# Shaping an antibody interface against Cro protein

The antibody Fv examined here covers a mostly helical surface of Cro protein from Weiservirinae, where hydrophobic and charged side chains surround a short loop.

Target sequence: MQNFKHELRWNPERVANLLQANGIRGRYELAKRLNLTKSTVYVTFSADWSGAATHNMIAALAAEFDVPIEYLVHVAEREAAA

Starting antibody: VH: QVQLQESGPGLVKPSETLSLTCTVSGFSISNYNLHWVRQAPGKGLEWLGVILLNDYIFYNTPFTSRLTISVDTSKNQFSLKLSSVTAADTAVYYCARHDARDPEHWGQGTLVTVSS VL: EIVLTQSPDFQSVTPKEKVTITCRASQSVISNLHWYQQKPDQSPKLLIKHASTLESGIPSRFSGSGSGTDFTLTINSLEAEDAATYYCQQRFSAPITFGQGTKLEIK

Co-folded model of the target and the binder:
Amino acid sequence: MQNFKHELRWNPERVANLLQANGIRGRYELAKRLNLTKSTVYVTFSADWSGAATHNMIAALAAEFDVPIEYLVHVAEREAAA
Amino acid sequence: QVQLQESGPGLVKPSETLSLTCTVSGFSISNYNLHWVRQAPGKGLEWLGVILLNDYIFYNTPFTSRLTISVDTSKNQFSLKLSSVTAADTAVYYCARHDARDPEHWGQGTLVTVSS
Amino acid sequence: EIVLTQSPDFQSVTPKEKVTITCRASQSVISNLHWYQQKPDQSPKLLIKHASTLESGIPSRFSGSGSGTDFTLTINSLEAEDAATYYCQQRFSAPITFGQGTKLEIK
């Protein structure tokens, strides 16, 4: 089984700033704004906007809110299970 | 009504610092992405940088050592300083508000000439 | 850096004709590709956002299509006022980049 050493993670403070500026208060409102299921949003975002970033969600946020993807995510090493 | 207007000196001497201010009205700069773009005479558009939601700044790669973008939220202004200018920096400079949902707005542009 | 290459650089066209301008990105920008019109001594004007969405106040003869790396701006019945330079722009990845421009003349 392959294990990638790196992953993309959300920048939670930047995501929170972006969504607050756009009047979005939580993950449920984001799902409605993007016309996505709650589970699609909840799997990638914790309530504090942290989490592992998925390819489709990165693209969706970048397009919807007009920011470069480098604002939204950073490369991180996968942590050992805590 | 949303408006953006560039202001600053039209003539700058080589090796000095070009300073421009974009004064905005009709919106809060903290809620939008604000860009500087320039266009040398007879040439295409060149993106200089953006301040995103008064939070983070991206600069175009060739300008990272010479360009500073800053904000004064109390005056609803954002500014550009470009150091060590040469004749190659002669251009019309634009500020612009880009947004995914709201209409896009540009300033009228201001010509800056770098000459002795 | 994502390079945008437009084609053609220049085109002389007759009124009422259909005009097609292309923009090719060096890597995928998905649909984060925008089209601008610029007339002499004026600021650029946004025509199409997100590849295919017409900006408010822009005539319906303008349309955009494409995704990924290949994008097209179409003017379905050219009018004299459409003489201008047209630019594509991507805002998907920093640095934000423009194409080199396409100049349209009416003849």

The loop comprises target D66, V67 and P68, followed by helical I69, E70 and Y71. Numbering is sequential along each chain, not by an antibody scheme. All structures and binding outcomes are computed predictions, not measurements.

## Mutant 1: heavy-chain N33T

Heavy-chain N33, in CDR-H1, hydrogen-bonds to the backbone of target D66. As a result of N33T, predicted affinity decreases sharply. No reliable binding pose emerges. Threonine may be too short to reach that backbone.

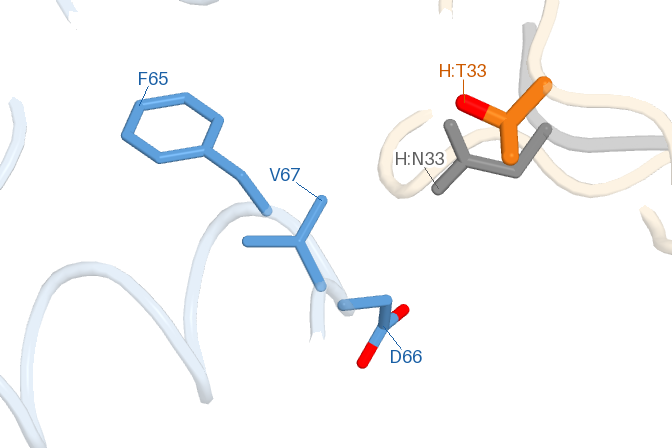
Heavy-chain N33T, with the old side chain gray, the new one orange, and target F65, D66 and V67 blue. Dashes in these pictures mark polar contacts in a single prediction; the text follows the consensus of the predictions, so the two can differ.

## Mutant 2: heavy-chain F58R

Heavy-chain F58, in CDR-H2, rests against target P68, E70 and Y71. Benchmarked against the running best, the F58R variant ranks far lower for predicted binding. Its placement is uncertain, but a charged group probably suits the proline and tyrosine rings poorly, despite the nearby glutamate.

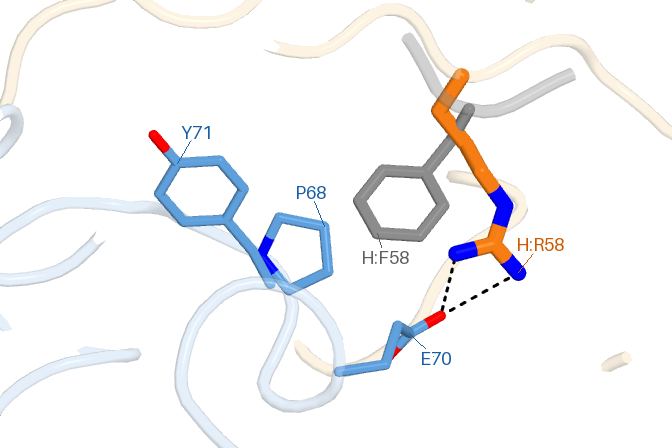
Heavy-chain F58R with target P68, E70 and Y71.

## Mutant 3: heavy-chain L53H/F58I

In CDR-H2, heavy-chain L53 touches target L18 and A21, while F58 covers target P68, E70 and Y71. Basically, L53H/F58I pushes modelled binding far downward. The complex cannot be modelled with confidence. Either polarity at 53 or branching at 58 could be responsible.

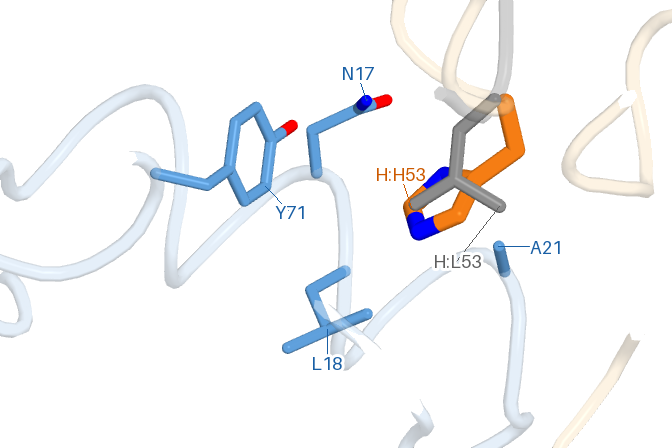
Heavy-chain L53H, laid onto the earlier design's pose, with target N17, L18, A21 and Y71.

## Mutant 4: heavy-chain D99N/light-chain H34K

Heavy-chain D99, in CDR-H3, grazes target D66, and light-chain H34, in CDR-L1, has no stable contact. With these replacements, predicted affinity increases, and the mutant becomes the running best.

Light-chain K34 forms a salt bridge with target D66, while heavy-chain N99 makes no lasting contact. Heavy-chain H98 gains a hydrogen bond to D66, and heavy-chain N33 loses its own. Less negative charge near this aspartate plausibly helps, though neither replacement can take sole credit.

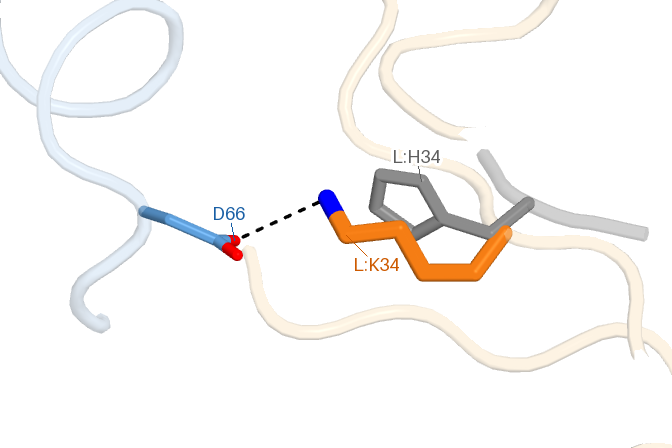
Light-chain H34K with target D66.

## Mutant 5: heavy-chain F58M

Methionine replaces the heavy-chain ring lying over target P68, E70 and Y71. Against the running best, F58M ranks about equally for predicted binding and is not kept. Methionine touches the same residues, suggesting that a flexible hydrophobic side chain can stand in for the ring.

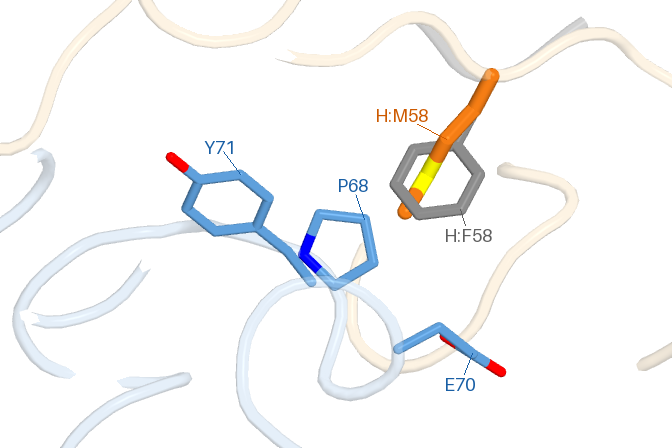
Heavy-chain F58M with target P68, E70 and Y71.

## Mutant 6: light-chain F92L

Light-chain F92, in CDR-L3, contacts target A62 and I69 and shares a backbone hydrogen bond with I69. In short, F92L pushes predicted binding downward. Leucine preserves the interactions with I69 but loses A62, so it probably covers too little of this hydrophobic patch.

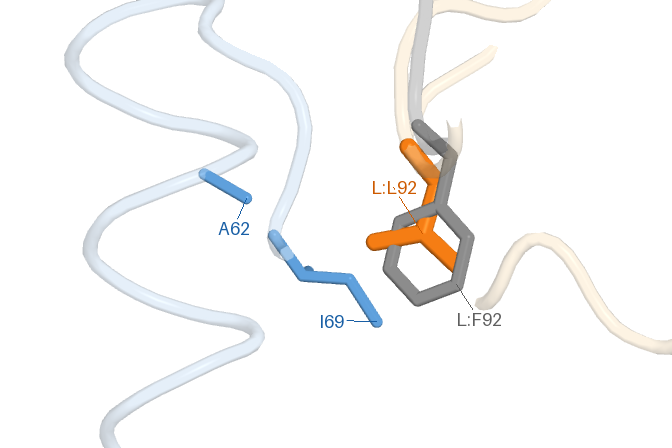
Light-chain F92L with target A62 and I69.

## Mutant 7: heavy-chain D55R

Heavy-chain D55, in CDR-H2, touches and hydrogen-bonds to target Y71. As a result of D55R, computed affinity decreases. Arginine finds no stable partner, and heavy-chain N54 bonds to Y71 instead. Heavy-chain L53 leaves target N17 and L18, while heavy-chain R101 approaches the like-charged target R33. A bulky cation may unsettle the fit, but the contacts single out no cause.

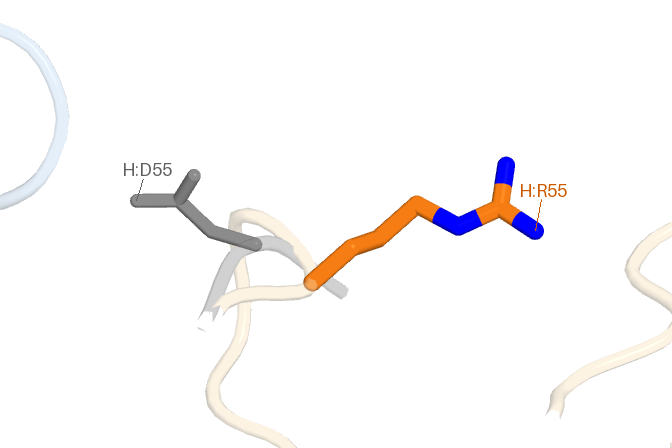
Heavy-chain D55R, with the old binder laid onto the new pose.

## Mutant 8: light-chain F92H

Histidine replaces the light-chain phenylalanine spanning target A62 and I69. Compared with the running best, F92H ranks lower for modelled binding. Like leucine, histidine retains I69 and its backbone bond but misses A62. The site appears to prefer a larger hydrophobic ring.

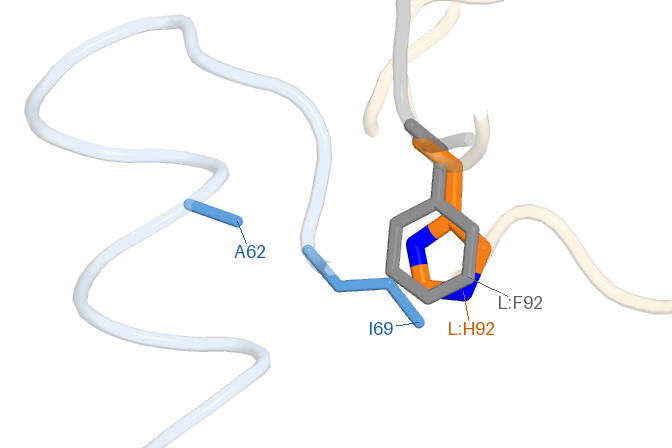
Light-chain F92H with target A62 and I69.

## Mutant 9: heavy-chain Y56H

Heavy-chain Y56, in CDR-H2, lies against target R14 and Y71. Y56H moves predicted binding essentially nowhere, and tyrosine stays. Histidine keeps those partners and hydrogen-bonds to R14, so a smaller polar ring seems adequate here.

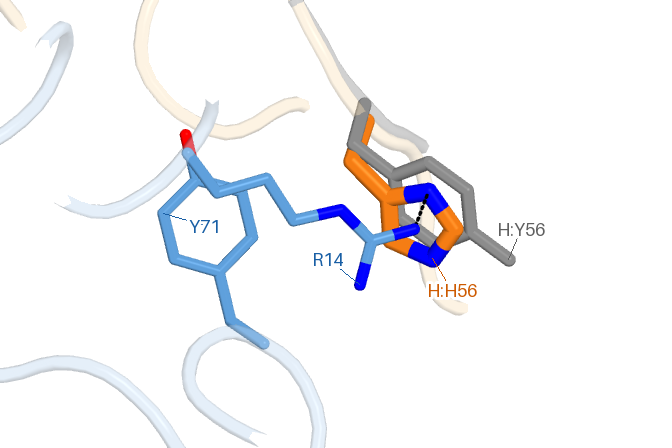
Heavy-chain Y56H with target R14 and Y71.

## Mutant 10: heavy-chain D55G/H98F

Heavy-chain D55 hydrogen-bonds to target Y71, and heavy-chain H98, in CDR-H3, to target D66. As a result of D55G/H98F, predicted affinity increases, and both replacements are carried forward.

G55 has no stable contact, and F98 only brushes D66. However, heavy-chain N33 now bonds to the backbone of target F65 and D66, and heavy-chain N54 to target N17, although some packing is lost elsewhere. The benefit may be indirect, with the pair letting neighbouring residues settle differently.

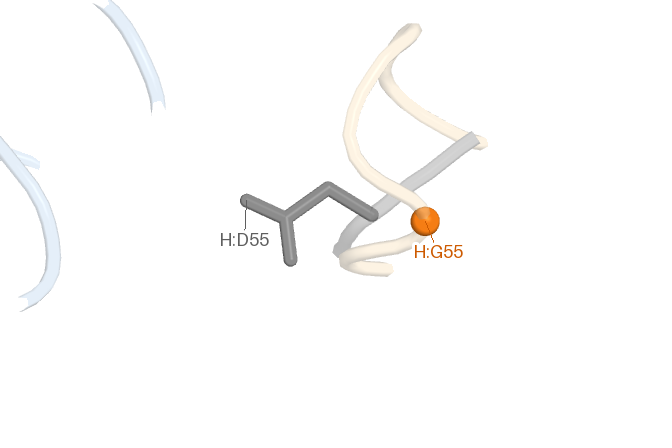
Heavy-chain D55G, with the old binder laid onto the new pose.

## Mutant 11: heavy-chain D102K

Heavy-chain D102, in CDR-H3, has no persistent target contact. Benchmarked against the running best, D102K ranks about equally for predicted binding and is not adopted. Lysine also finds no partner, which probably explains why the charge reversal matters little.

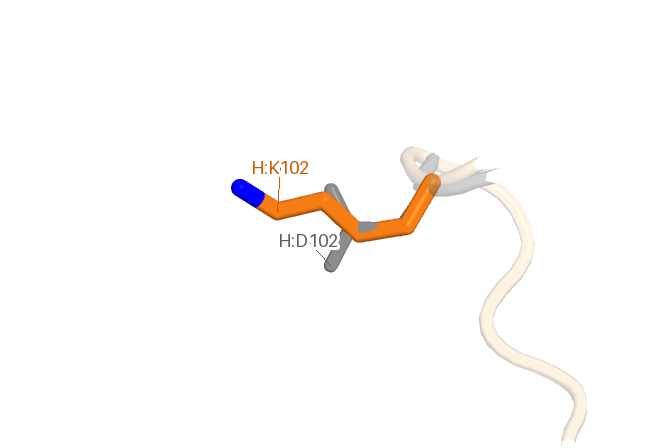
Close-up of heavy-chain D102K.

## Mutant 12: heavy-chain Y56K/A100S

Heavy-chain Y56 contacts target R14 and Y71, by now with a hydrogen bond to R14. Heavy-chain A100, in CDR-H3, touches target E64. Together, Y56K/A100S pushes expected binding steeply downward.

S100 adds a hydrogen bond to the E64 backbone. K56 still touches Y71 but loses its hold on R14 and places a positive charge beside it. Repulsion is a likely cause, though the replacements are not tested separately.

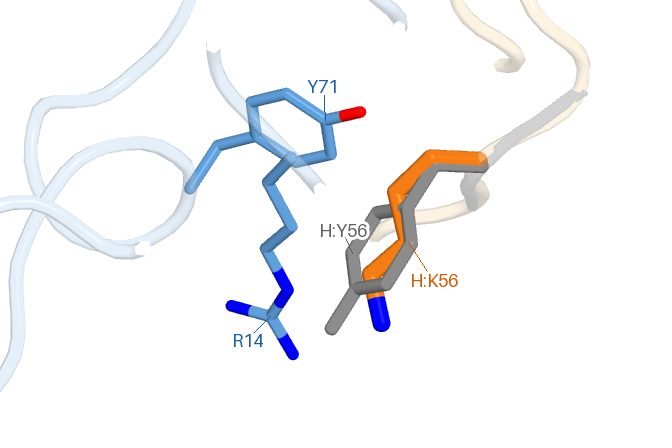
Heavy-chain Y56K with target R14 and Y71.

## Mutant 13: heavy-chain L53T/N99Y

Heavy-chain L53 rests on target A21, and heavy-chain N99 skims target D66. With L53T/N99Y, predicted affinity decreases greatly. T53 hardly reaches target L18, A21 and N22, while Y99 contacts and hydrogen-bonds to N22. Lost hydrophobic packing, tyrosine's bulk, or both may outweigh the new bond.

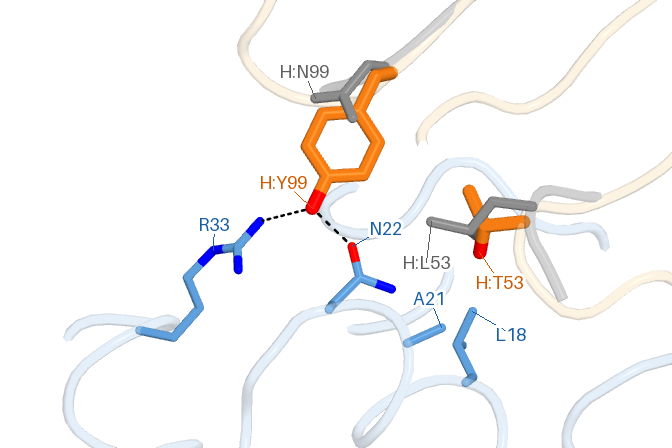
Heavy-chain L53T/N99Y with target L18, A21, N22 and R33.

## Mutant 14: heavy-chain L53W/F98N

Heavy-chain L53 touches target A21, and heavy-chain F98 sits at the edge of target D66. Relative to the running best, L53W/F98N ranks lower for computed binding.

W53 spreads across target N17, L18, A21, V67 and Y71, bonding to N17. N98 hydrogen-bonds to D66, and light-chain K34 regains a salt bridge there that had lapsed. Meanwhile, heavy-chain N33, L52 and A100 lose their links to target F65, V67 and E64, respectively. The new contacts may displace more useful ones.

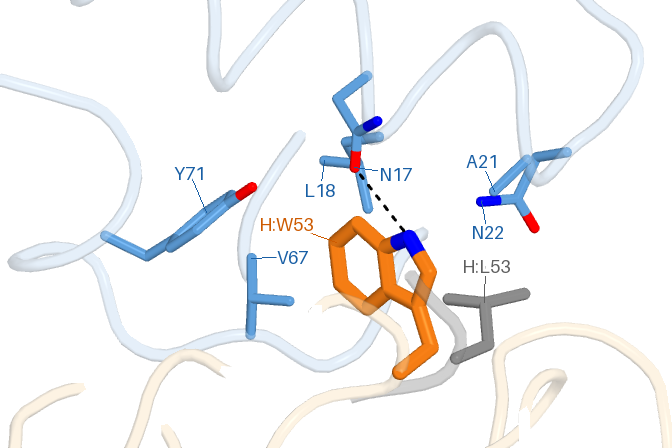
Heavy-chain L53W with target N17, L18, A21, N22, V67 and Y71.

## Mutant 15: light-chain K34H

Light-chain K34 has no stable target contact in the running best, and this replacement restores the original histidine. Basically, K34H pushes predicted binding upward, giving a new running best.

Histidine makes no lasting contact either, so the contacts do not explain the gain. Possibly lysine's charge becomes a burden once its salt bridge is gone.

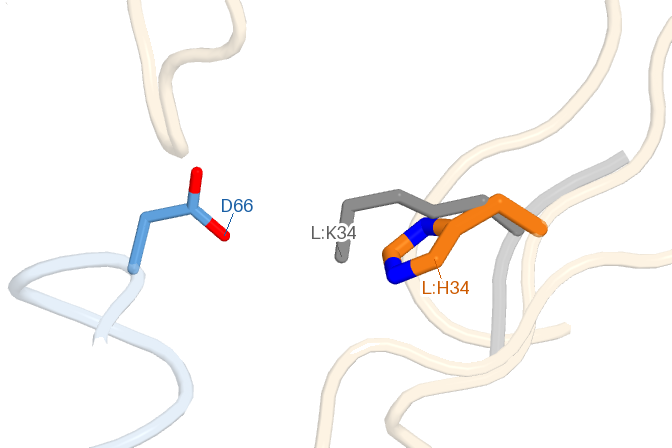
Light-chain K34H with target D66.

## Mutant 16: heavy-chain H35N/light-chain S93N

Heavy-chain H35, in CDR-H1, lightly touches target D66, and light-chain S93, in CDR-L3, hydrogen-bonds to target E70. As a result of the pair, modelled affinity decreases sharply. N35 has no regular partner, and N93 only grazes target P68, I69 and E70. The lost hydrogen bond may matter, but so may the heavy-chain change.

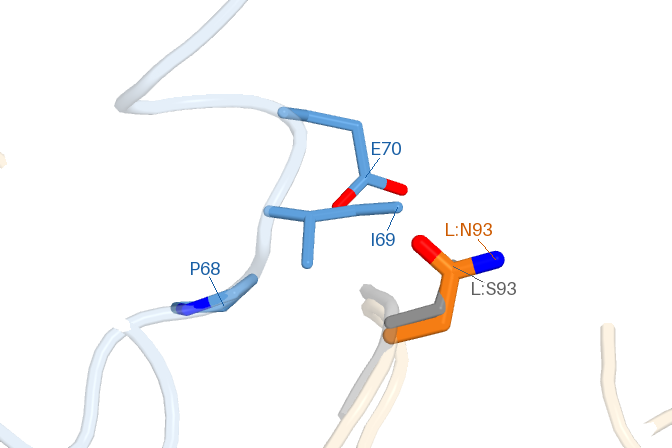
Light-chain S93N with target P68, I69 and E70.

## Mutant 17: heavy-chain N33F/light-chain H50Y

Heavy-chain N33 bonds to the backbone of target F65 and D66, while light-chain H50, in CDR-L2, brushes target A63. Benchmarked against the running best, this variant ranks far lower for predicted binding. No dependable pose is found. Phenylalanine's side chain cannot make asparagine's hydrogen bonds, a plausible cause given N33T, although H50Y may contribute.

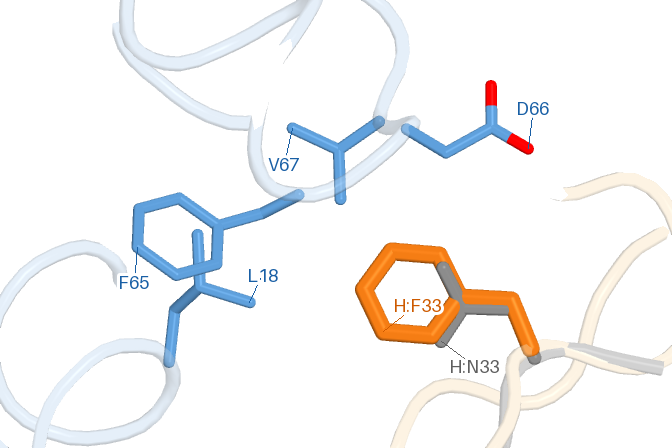
Heavy-chain N33F with target L18, F65, D66 and V67.

## What the target wants from a binder

Mutant 15 is the best design overall, with a confidently modelled interface and predicted binding far above the start. It carries heavy-chain D55G/H98F/D99N and the original light chain.

Final antibody: VH: QVQLQESGPGLVKPSETLSLTCTVSGFSISNYNLHWVRQAPGKGLEWLGVILLNGYIFYNTPFTSRLTISVDTSKNQFSLKLSSVTAADTAVYYCARFNARDPEHWGQGTLVTVSS VL: EIVLTQSPDFQSVTPKEKVTITCRASQSVISNLHWYQQKPDQSPKLLIKHASTLESGIPSRFSGSGSGTDFTLTINSLEAEDAATYYCQQRFSAPITFGQGTKLEIK

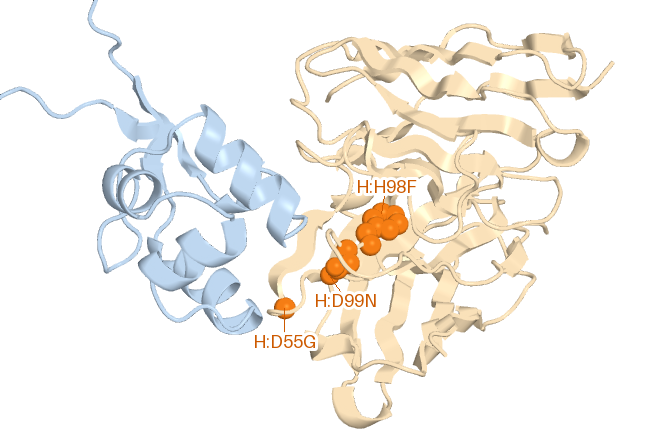
The final complex, with the target pale blue, the binder pale orange, and side chains that differ from the start as orange spheres.

The predictions favor precise polar contacts around the target loop. Heavy-chain N33 bonds to the backbone of target F65 and D66, light-chain R91 pairs with D66, and light-chain S93 and the A94 backbone bond to target E70. Nearby, heavy-chain R101 pairs with target E64, and heavy-chain N54 bonds to target N17 and Y71.

For packing, they favor phenylalanine at light-chain 92 and, on the heavy chain, phenylalanine or methionine at 58 and tyrosine or histidine at 56. Heavy-chain L53, G55, F98 and N99 are also preferred, though only on evidence from paired replacements.

They disfavor positive charge at heavy-chain 55, 58 and probably 56, smaller side chains at light-chain 92, and replacement of heavy-chain N33. Added contacts alone do not ensure better predicted binding, since they can come at the cost of existing ones.